# Nanobody design against a DUF5615 family PIN-like protein from Actinomycetota

Target sequence: MRLLLDANLSPRVAESLRDAGFDAVHVSDLDLLTASDDEIFDRAAEDGLVVVTADSDFGALLTMRRTKSPSVVHLRHVAELVAEVHTDLLVANLPQIAENLNRGAIVSLSPTRLAIRDLPIG

Starting nanobody, numbered sequentially rather than by an antibody scheme: QVQLVESGGGVVQPGRSLRLSCAASGSTSGTYPMGWYRQAPGKQRELVASIRSSDGTTNYADSVKGRFTISRDNSKNTMYLQMNSLKPEDTAVYYCYAQILIGKIGNERIFRNYWGQGTQVTVSS

The predicted pose of the binder on its target:
Amino acid sequence: MRLLLDANLSPRVAESLRDAGFDAVHVSDLDLLTASDDEIFDRAAEDGLVVVTADSDFGALLTMRRTKSPSVVHLRHVAELVAEVHTDLLVANLPQIAENLNRGAIVSLSPTRLAIRDLPIG
Amino acid sequence: QVQLVESGGGVVQPGRSLRLSCAASGSTSGTYPMGWYRQAPGKQRELVASIRSSDGTTNYADSVKGRFTISRDNSKNTMYLQMNSLKPEDTAVYYCYAQILIGKIGNERIFRNYWGQGTQVTVSS
């Protein structure tokens, strides 16, 4: 499972995830900082990446596309929290949902709750 | 609703053993993922060990492999961490974690994340 962190998350989160043993890159590592959501989705689907984002628009894209990929981890209620909190949330939850993400899922993740929907949606 | 209560922490000399327990009170039926995390002062919280709900697969941080063993007694809703050959580097607050299914809405499954209050483990001579 390889993670692609969207621009609304700090590159430091990707670094910390790598230090914790996860395979993670940030959109800045792939020259995707100014890419549209569609471009990020296309690259993630092509390369088998799981998109990690704090932006709600990816759910709408998955609904419109009706595809089984890419999987998405949507961090919710974290906008005012620091990169350490984002990392802690991901480290705590990714091991338990890895199989869902590998099969195709959208996961909504907050400090207290997690919701999983299998792809395709729509 | 669900509370996780850790016990078994303390102060020990290097090379000794401790056994941590995490009891889930007010718990629901079934199995769910659980794990142990730790945080030393000034450091980021890190995963120590986990048990997956689907098949009981265990995972360990590299720093504890061969020394620590996670286990679960589902009849008692209690998870354990056996910590052998303790080192000063193991000094931290240890937290129990559980992810429990609380509902389904259509094809969406909703889980609630629970953390214990933490138990201090100090390894010093």

All structures and effects on binding described here come from computation, not from experiment.

Round 1. The change E108F replaces a CDR3 glutamate that packs against target A115 and R117. Predicted binding is reduced, and the starting design is kept. The variant cannot be docked with confidence, so its contacts are unknown. An acid may suit the positively charged R117 better than a bulky ring does.

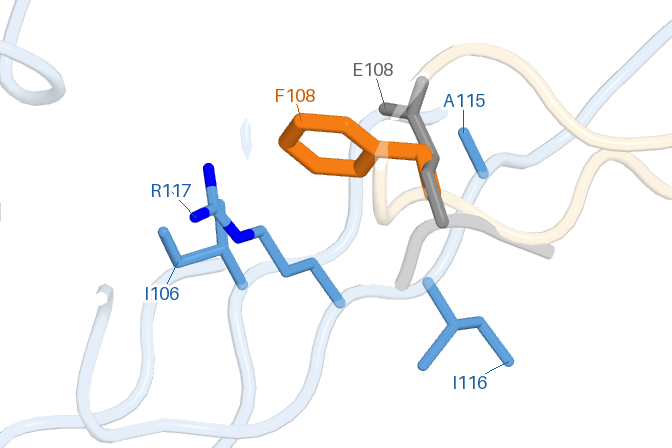
E108F near target A115, I116 and R117, with the old side chain gray, the new one orange and target residues blue. The close-ups each come from a single predicted structure, whose polar contacts are dashed; only those that persist from model to model count as bonds in the text.

Round 2. P33N replaces a CDR1 proline that only grazes target Q96. The model rates the variant more likely to bind, and it becomes the best design so far. The asparagine also just brushes Q96, but binder Y37 and N107 gain hydrogen bonds to target Q96 and R117, respectively, while binder Y97 loses one to target N93. The benefit may be indirect, with removal of the rigid proline letting the loop settle differently.

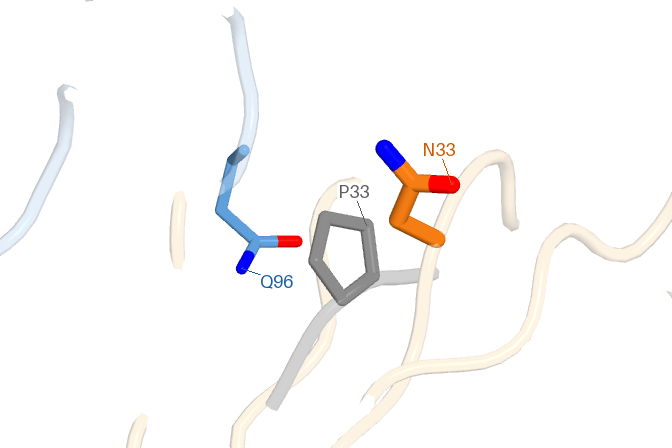
P33N beside target Q96.

Round 3. N59S shortens a CDR2 residue that has no stable contact with the target. Predicted binding is essentially unchanged, so N59 stays. Serine makes no lasting contact either, which probably explains the indifference.

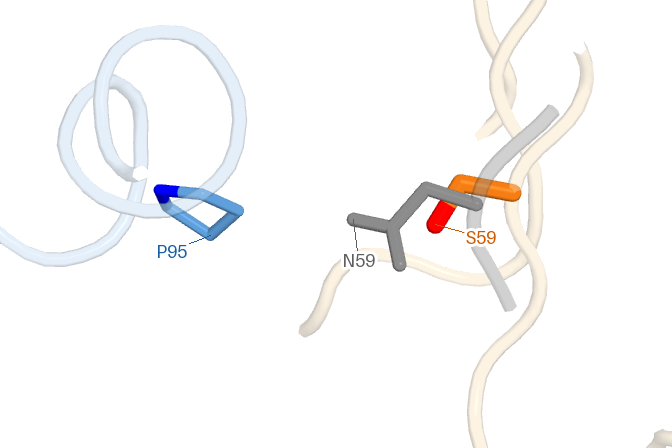
N59S near target P95.

Round 4. In CDR3, R109F replaces an arginine that pairs backbone to backbone with target I116 and forms a salt bridge with target D118. Predicted binding is reduced, and the arginine is retained. Phenylalanine preserves the backbone bond but cannot form the salt bridge, and binder N107 loses its hydrogen bond to target R117. A little new packing elsewhere apparently fails to make up for these polar losses.

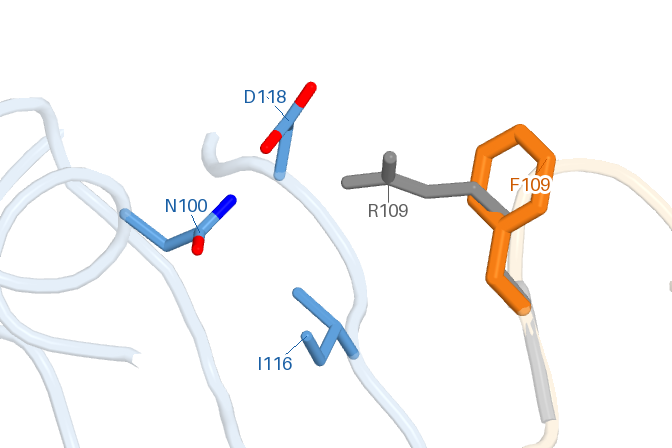
R109F with target N100, I116 and D118.

Round 5. N107Y alters the CDR3 asparagine that hydrogen-bonds to target R117. By the model, the variant is about as likely to bind as the best design so far, and it is not adopted. Tyrosine packs against R117 instead, with small gains and losses elsewhere. The arginine offers both a polar tip and a surface for a ring, so the two contacts may be of similar value.

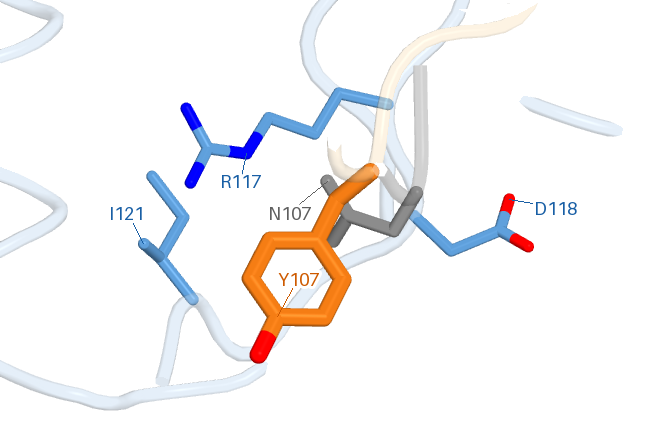
N107Y with target R117, D118 and I121.

Round 6. Three CDR3 changes are made together: Q99K, I102V and F111Y. Binder Q99 lightly touches target Q96 and L114, and binder I102 grazes target R113. Binder F111 pairs with the backbone of target L114 and packs on L114 and I116. Predicted binding is improved, and all three are carried forward. K99 packs on L114, V102 has no stable contact, and Y111 keeps the pairing and packing with L114. The nanobody shifts: its Y37 leaves target A92 and Q96, while its Y32 bonds to the Q96 backbone and packs on target I97 and L114. Recruiting Y32 may explain the gain, but no single change can be credited.

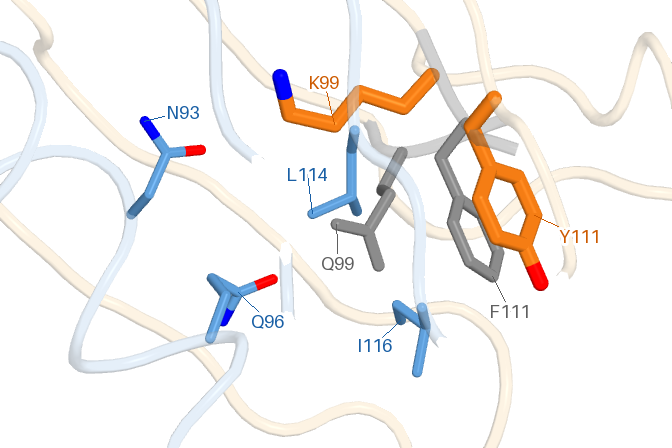
F111Y and Q99K with target N93, Q96, L114 and I116.

Round 7. R52S shortens a CDR2 arginine that hydrogen-bonds with target Q96, through both its own backbone and that of Q96. Predicted binding is sharply reduced, so R52 remains. Serine has no stable contact, and the nanobody moves, with its Y37 returning to target A92 and its Y32 losing target Q96, I97 and N100. The long arginine probably helps hold the orientation in which Y32 engages.

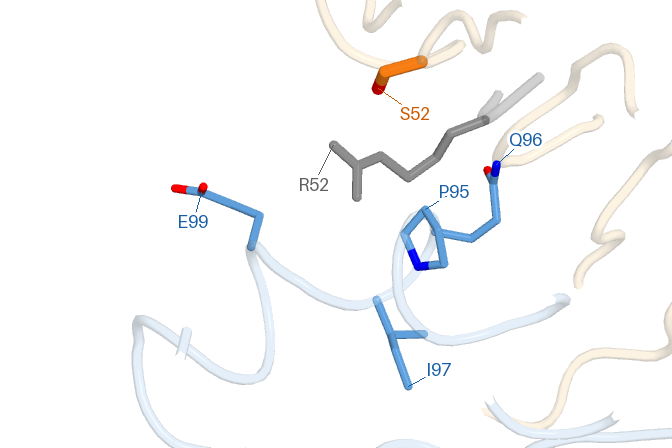
R52S with target P95, Q96, I97 and E99.

Round 8. I110F enlarges a CDR3 residue in light contact with target R113, L114 and A115. The variant is far less likely to bind, by the model, and is discarded. No reliable complex emerges, so contacts cannot explain the loss. Position 110 lies between two residues that pair with the target strand, and a ring there might disturb that pairing.

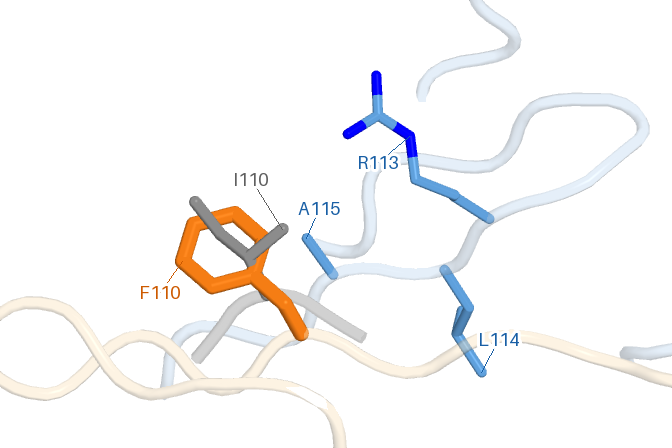
I110F with target R113, L114 and A115.

Round 9. Y111L replaces the CDR3 tyrosine that packs on target L114 and bonds to its backbone. The result is a large reduction in predicted binding, and Y111 is kept. Leucine retains both contacts and also packs on target I116, yet the binder shifts and its Y32 loses target Q96, I97 and L114. The local contacts do not account for the loss; an aromatic ring may be needed to support the surrounding arrangement.

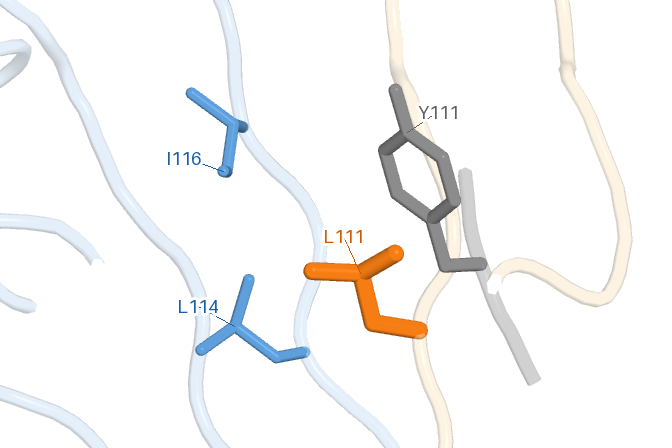
Y111L with target L114 and I116.

Round 10. Y32D replaces the CDR1 tyrosine that packs on target I97, L114 and I116 and hydrogen-bonds to target N100 and the Q96 backbone. Predicted binding is reduced, and the change is dropped. Aspartate makes no lasting contact, and as the complex rearranges, binder S50 and R52 lose contacts with Q96. A short, charged side chain is probably a poor cover for this hydrophobic patch.

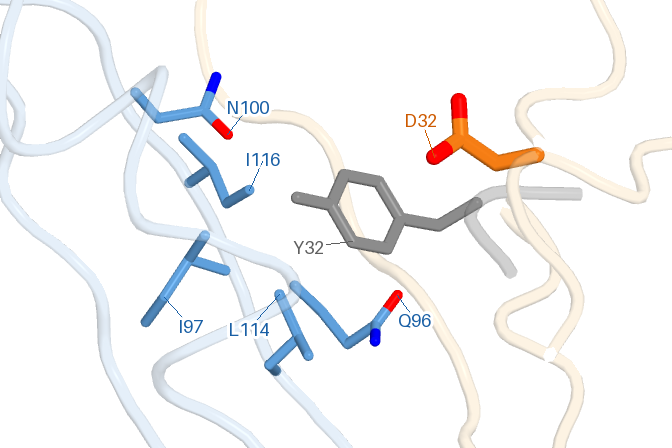
Y32D with target Q96, I97, N100, L114 and I116.

Round 11. In CDR2, T57Y replaces a threonine whose backbone hydrogen-bonds to target Q96. The model finds this variant more likely to bind, making it the best design so far. Tyrosine keeps the bond and adds packing on target P95, while binder N33 gains packing on Q96 and binder N59 a hydrogen bond to it. Aromatic rings pack well against proline, which plausibly steadies CDR2 around Q96.

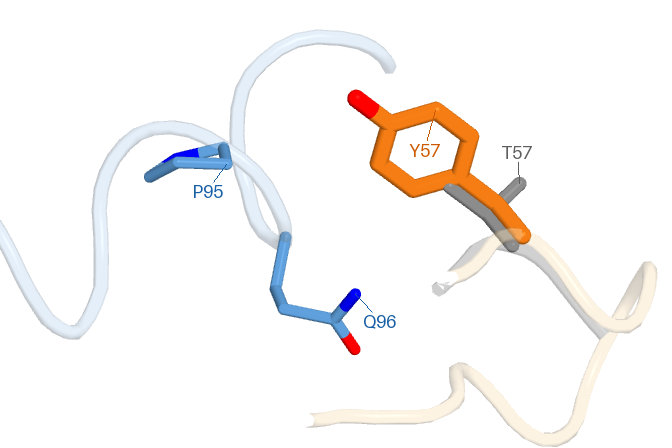
T57Y with target P95 and Q96.

Round 12. G30S adds a side chain at a CDR1 position with no stable target contact. Predicted binding stays about the same, and the glycine is kept. Serine does not engage the target either, and seems to be tolerated because it lies outside the interface.

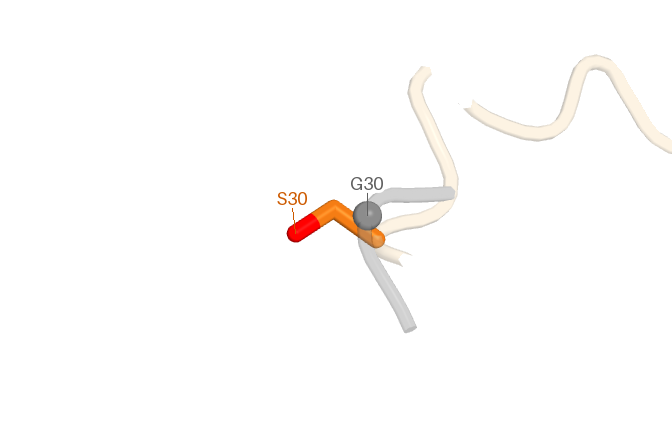
G30S, with no target residue close enough to be drawn.

Round 13. Y32N again replaces the binder tyrosine that contacts target Q96, I97, N100, L114 and I116. Predicted binding is greatly reduced, so Y32 stays. Like aspartate, asparagine finds no stable contact, and the binder shifts, its Y37 moving back onto target A92. Since a neutral residue also fares poorly, the missing ring and its reach are a likelier cause than charge.

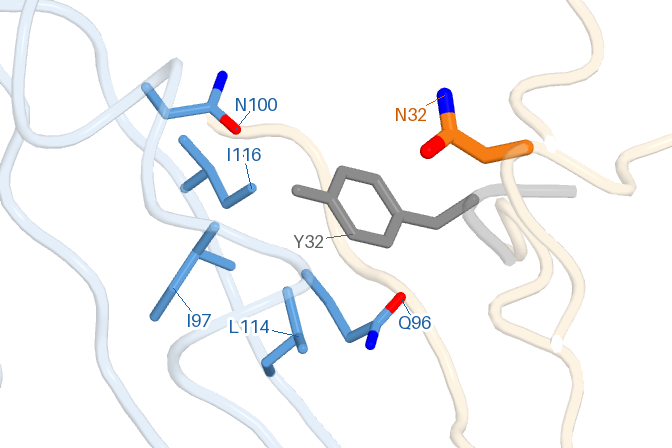
Y32N with target Q96, I97, N100, L114 and I116.

Round 14. N113T alters a CDR3 asparagine that bonds to the backbone of target P111, pairs with the backbone of target T112 and packs on T112. Predicted binding is effectively unchanged, and N113 is retained. Of these contacts threonine keeps only the backbone pairing, while binder N107 gains packing on target R117. The main chain appears to matter more here than the side chain.

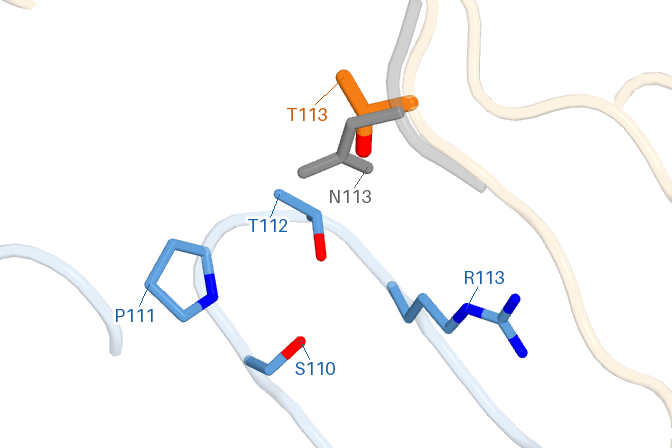
N113T with target S110, P111, T112 and R113.

Round 15. N33I replaces the CDR1 asparagine, which by now both packs on target Q96 and hydrogen-bonds to it. By the model, the variant is much less likely to bind, and it is set aside. Isoleucine keeps the packing but loses the bond. Binder S50 and Y57 make new contacts with Q96, but binder R52 loses a bond to it and binder Y32 loses one to target N100. A branched, nonpolar side chain probably upsets this polar network.

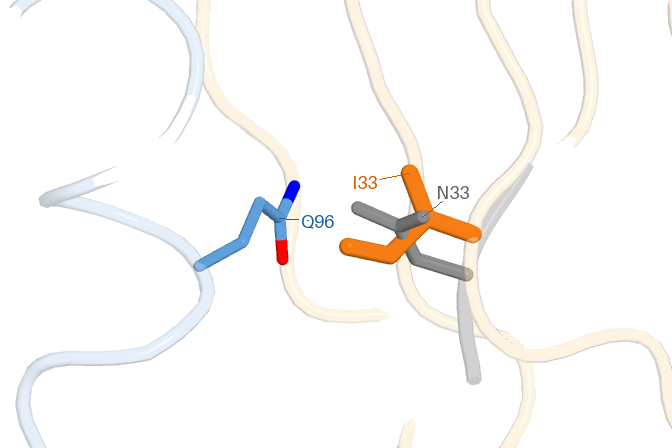
N33I beside target Q96.

Round 16. N107I, Y111E and R112M are made together in CDR3. Binder N107 hydrogen-bonds to target R117 and the D118 backbone, binder Y111 pairs with target L114 and packs on L114 and I116, and binder R112 grazes target T112. Predicted binding is strongly reduced, and none is adopted. The model gives no trustworthy arrangement for the complex. Placing a charge against the hydrophobic L114 and I116 is a plausible cause, but the three effects cannot be separated.

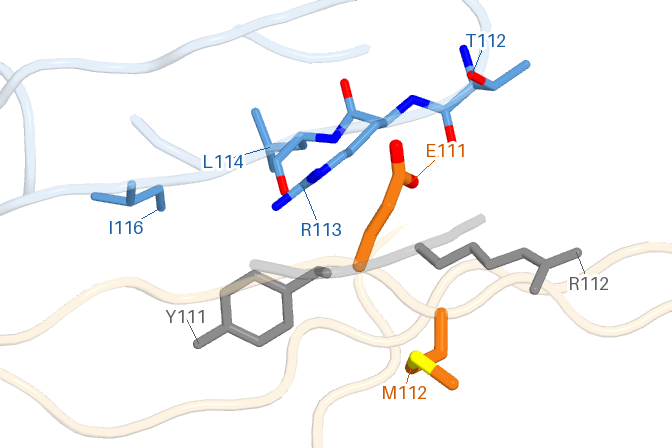
Y111E and R112M with target T112, R113, L114 and I116.

The best design overall is that of round 11, carrying P33N, T57Y, Q99K, I102V and F111Y. Its interface is modelled with confidence, and its predicted binding is greatly improved over the start.

Final sequence: QVQLVESGGGVVQPGRSLRLSCAASGSTSGTYNMGWYRQAPGKQRELVASIRSSDGYTNYADSVKGRFTISRDNSKNTMYLQMNSLKPEDTAVYYCYAKILVGKIGNERIYRNYWGQGTQVTVSS

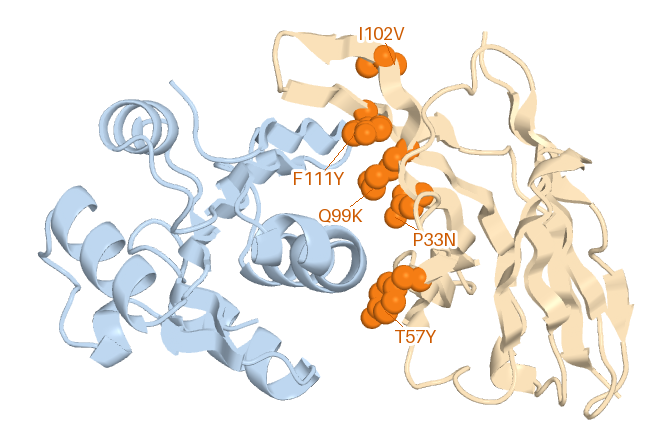
The final complex, with the target pale blue, the binder pale orange and side chains that differ from the start as orange spheres.

The predictions favor a binder that engages both the target helix around P95 and Q96 and the strand around L114 and I116. CDR3 runs along the strand, with binder positions 109, 111 and 113 bonding backbone to backbone with target I116, L114 and T112. Here the preferred side chains are arginine at 109, facing target D118, and an aromatic ring at 111, with glutamate at 108 and isoleucine at 110 both preferred to phenylalanine. Binder Y32 links the two regions by covering target I97, L114 and I116 while hydrogen-bonding to the helix. Around target Q96, the model favors a small polar residue at binder position 33, arginine at 52, and tyrosine at 57 resting on target P95.

Binder positions 30, 59, 107 and 113 tolerate the single changes tried, without predicted gain. The changes to avoid are short polar residues at 32, isoleucine at 33, serine at 52, phenylalanine at 108 to 110 and leucine at 111.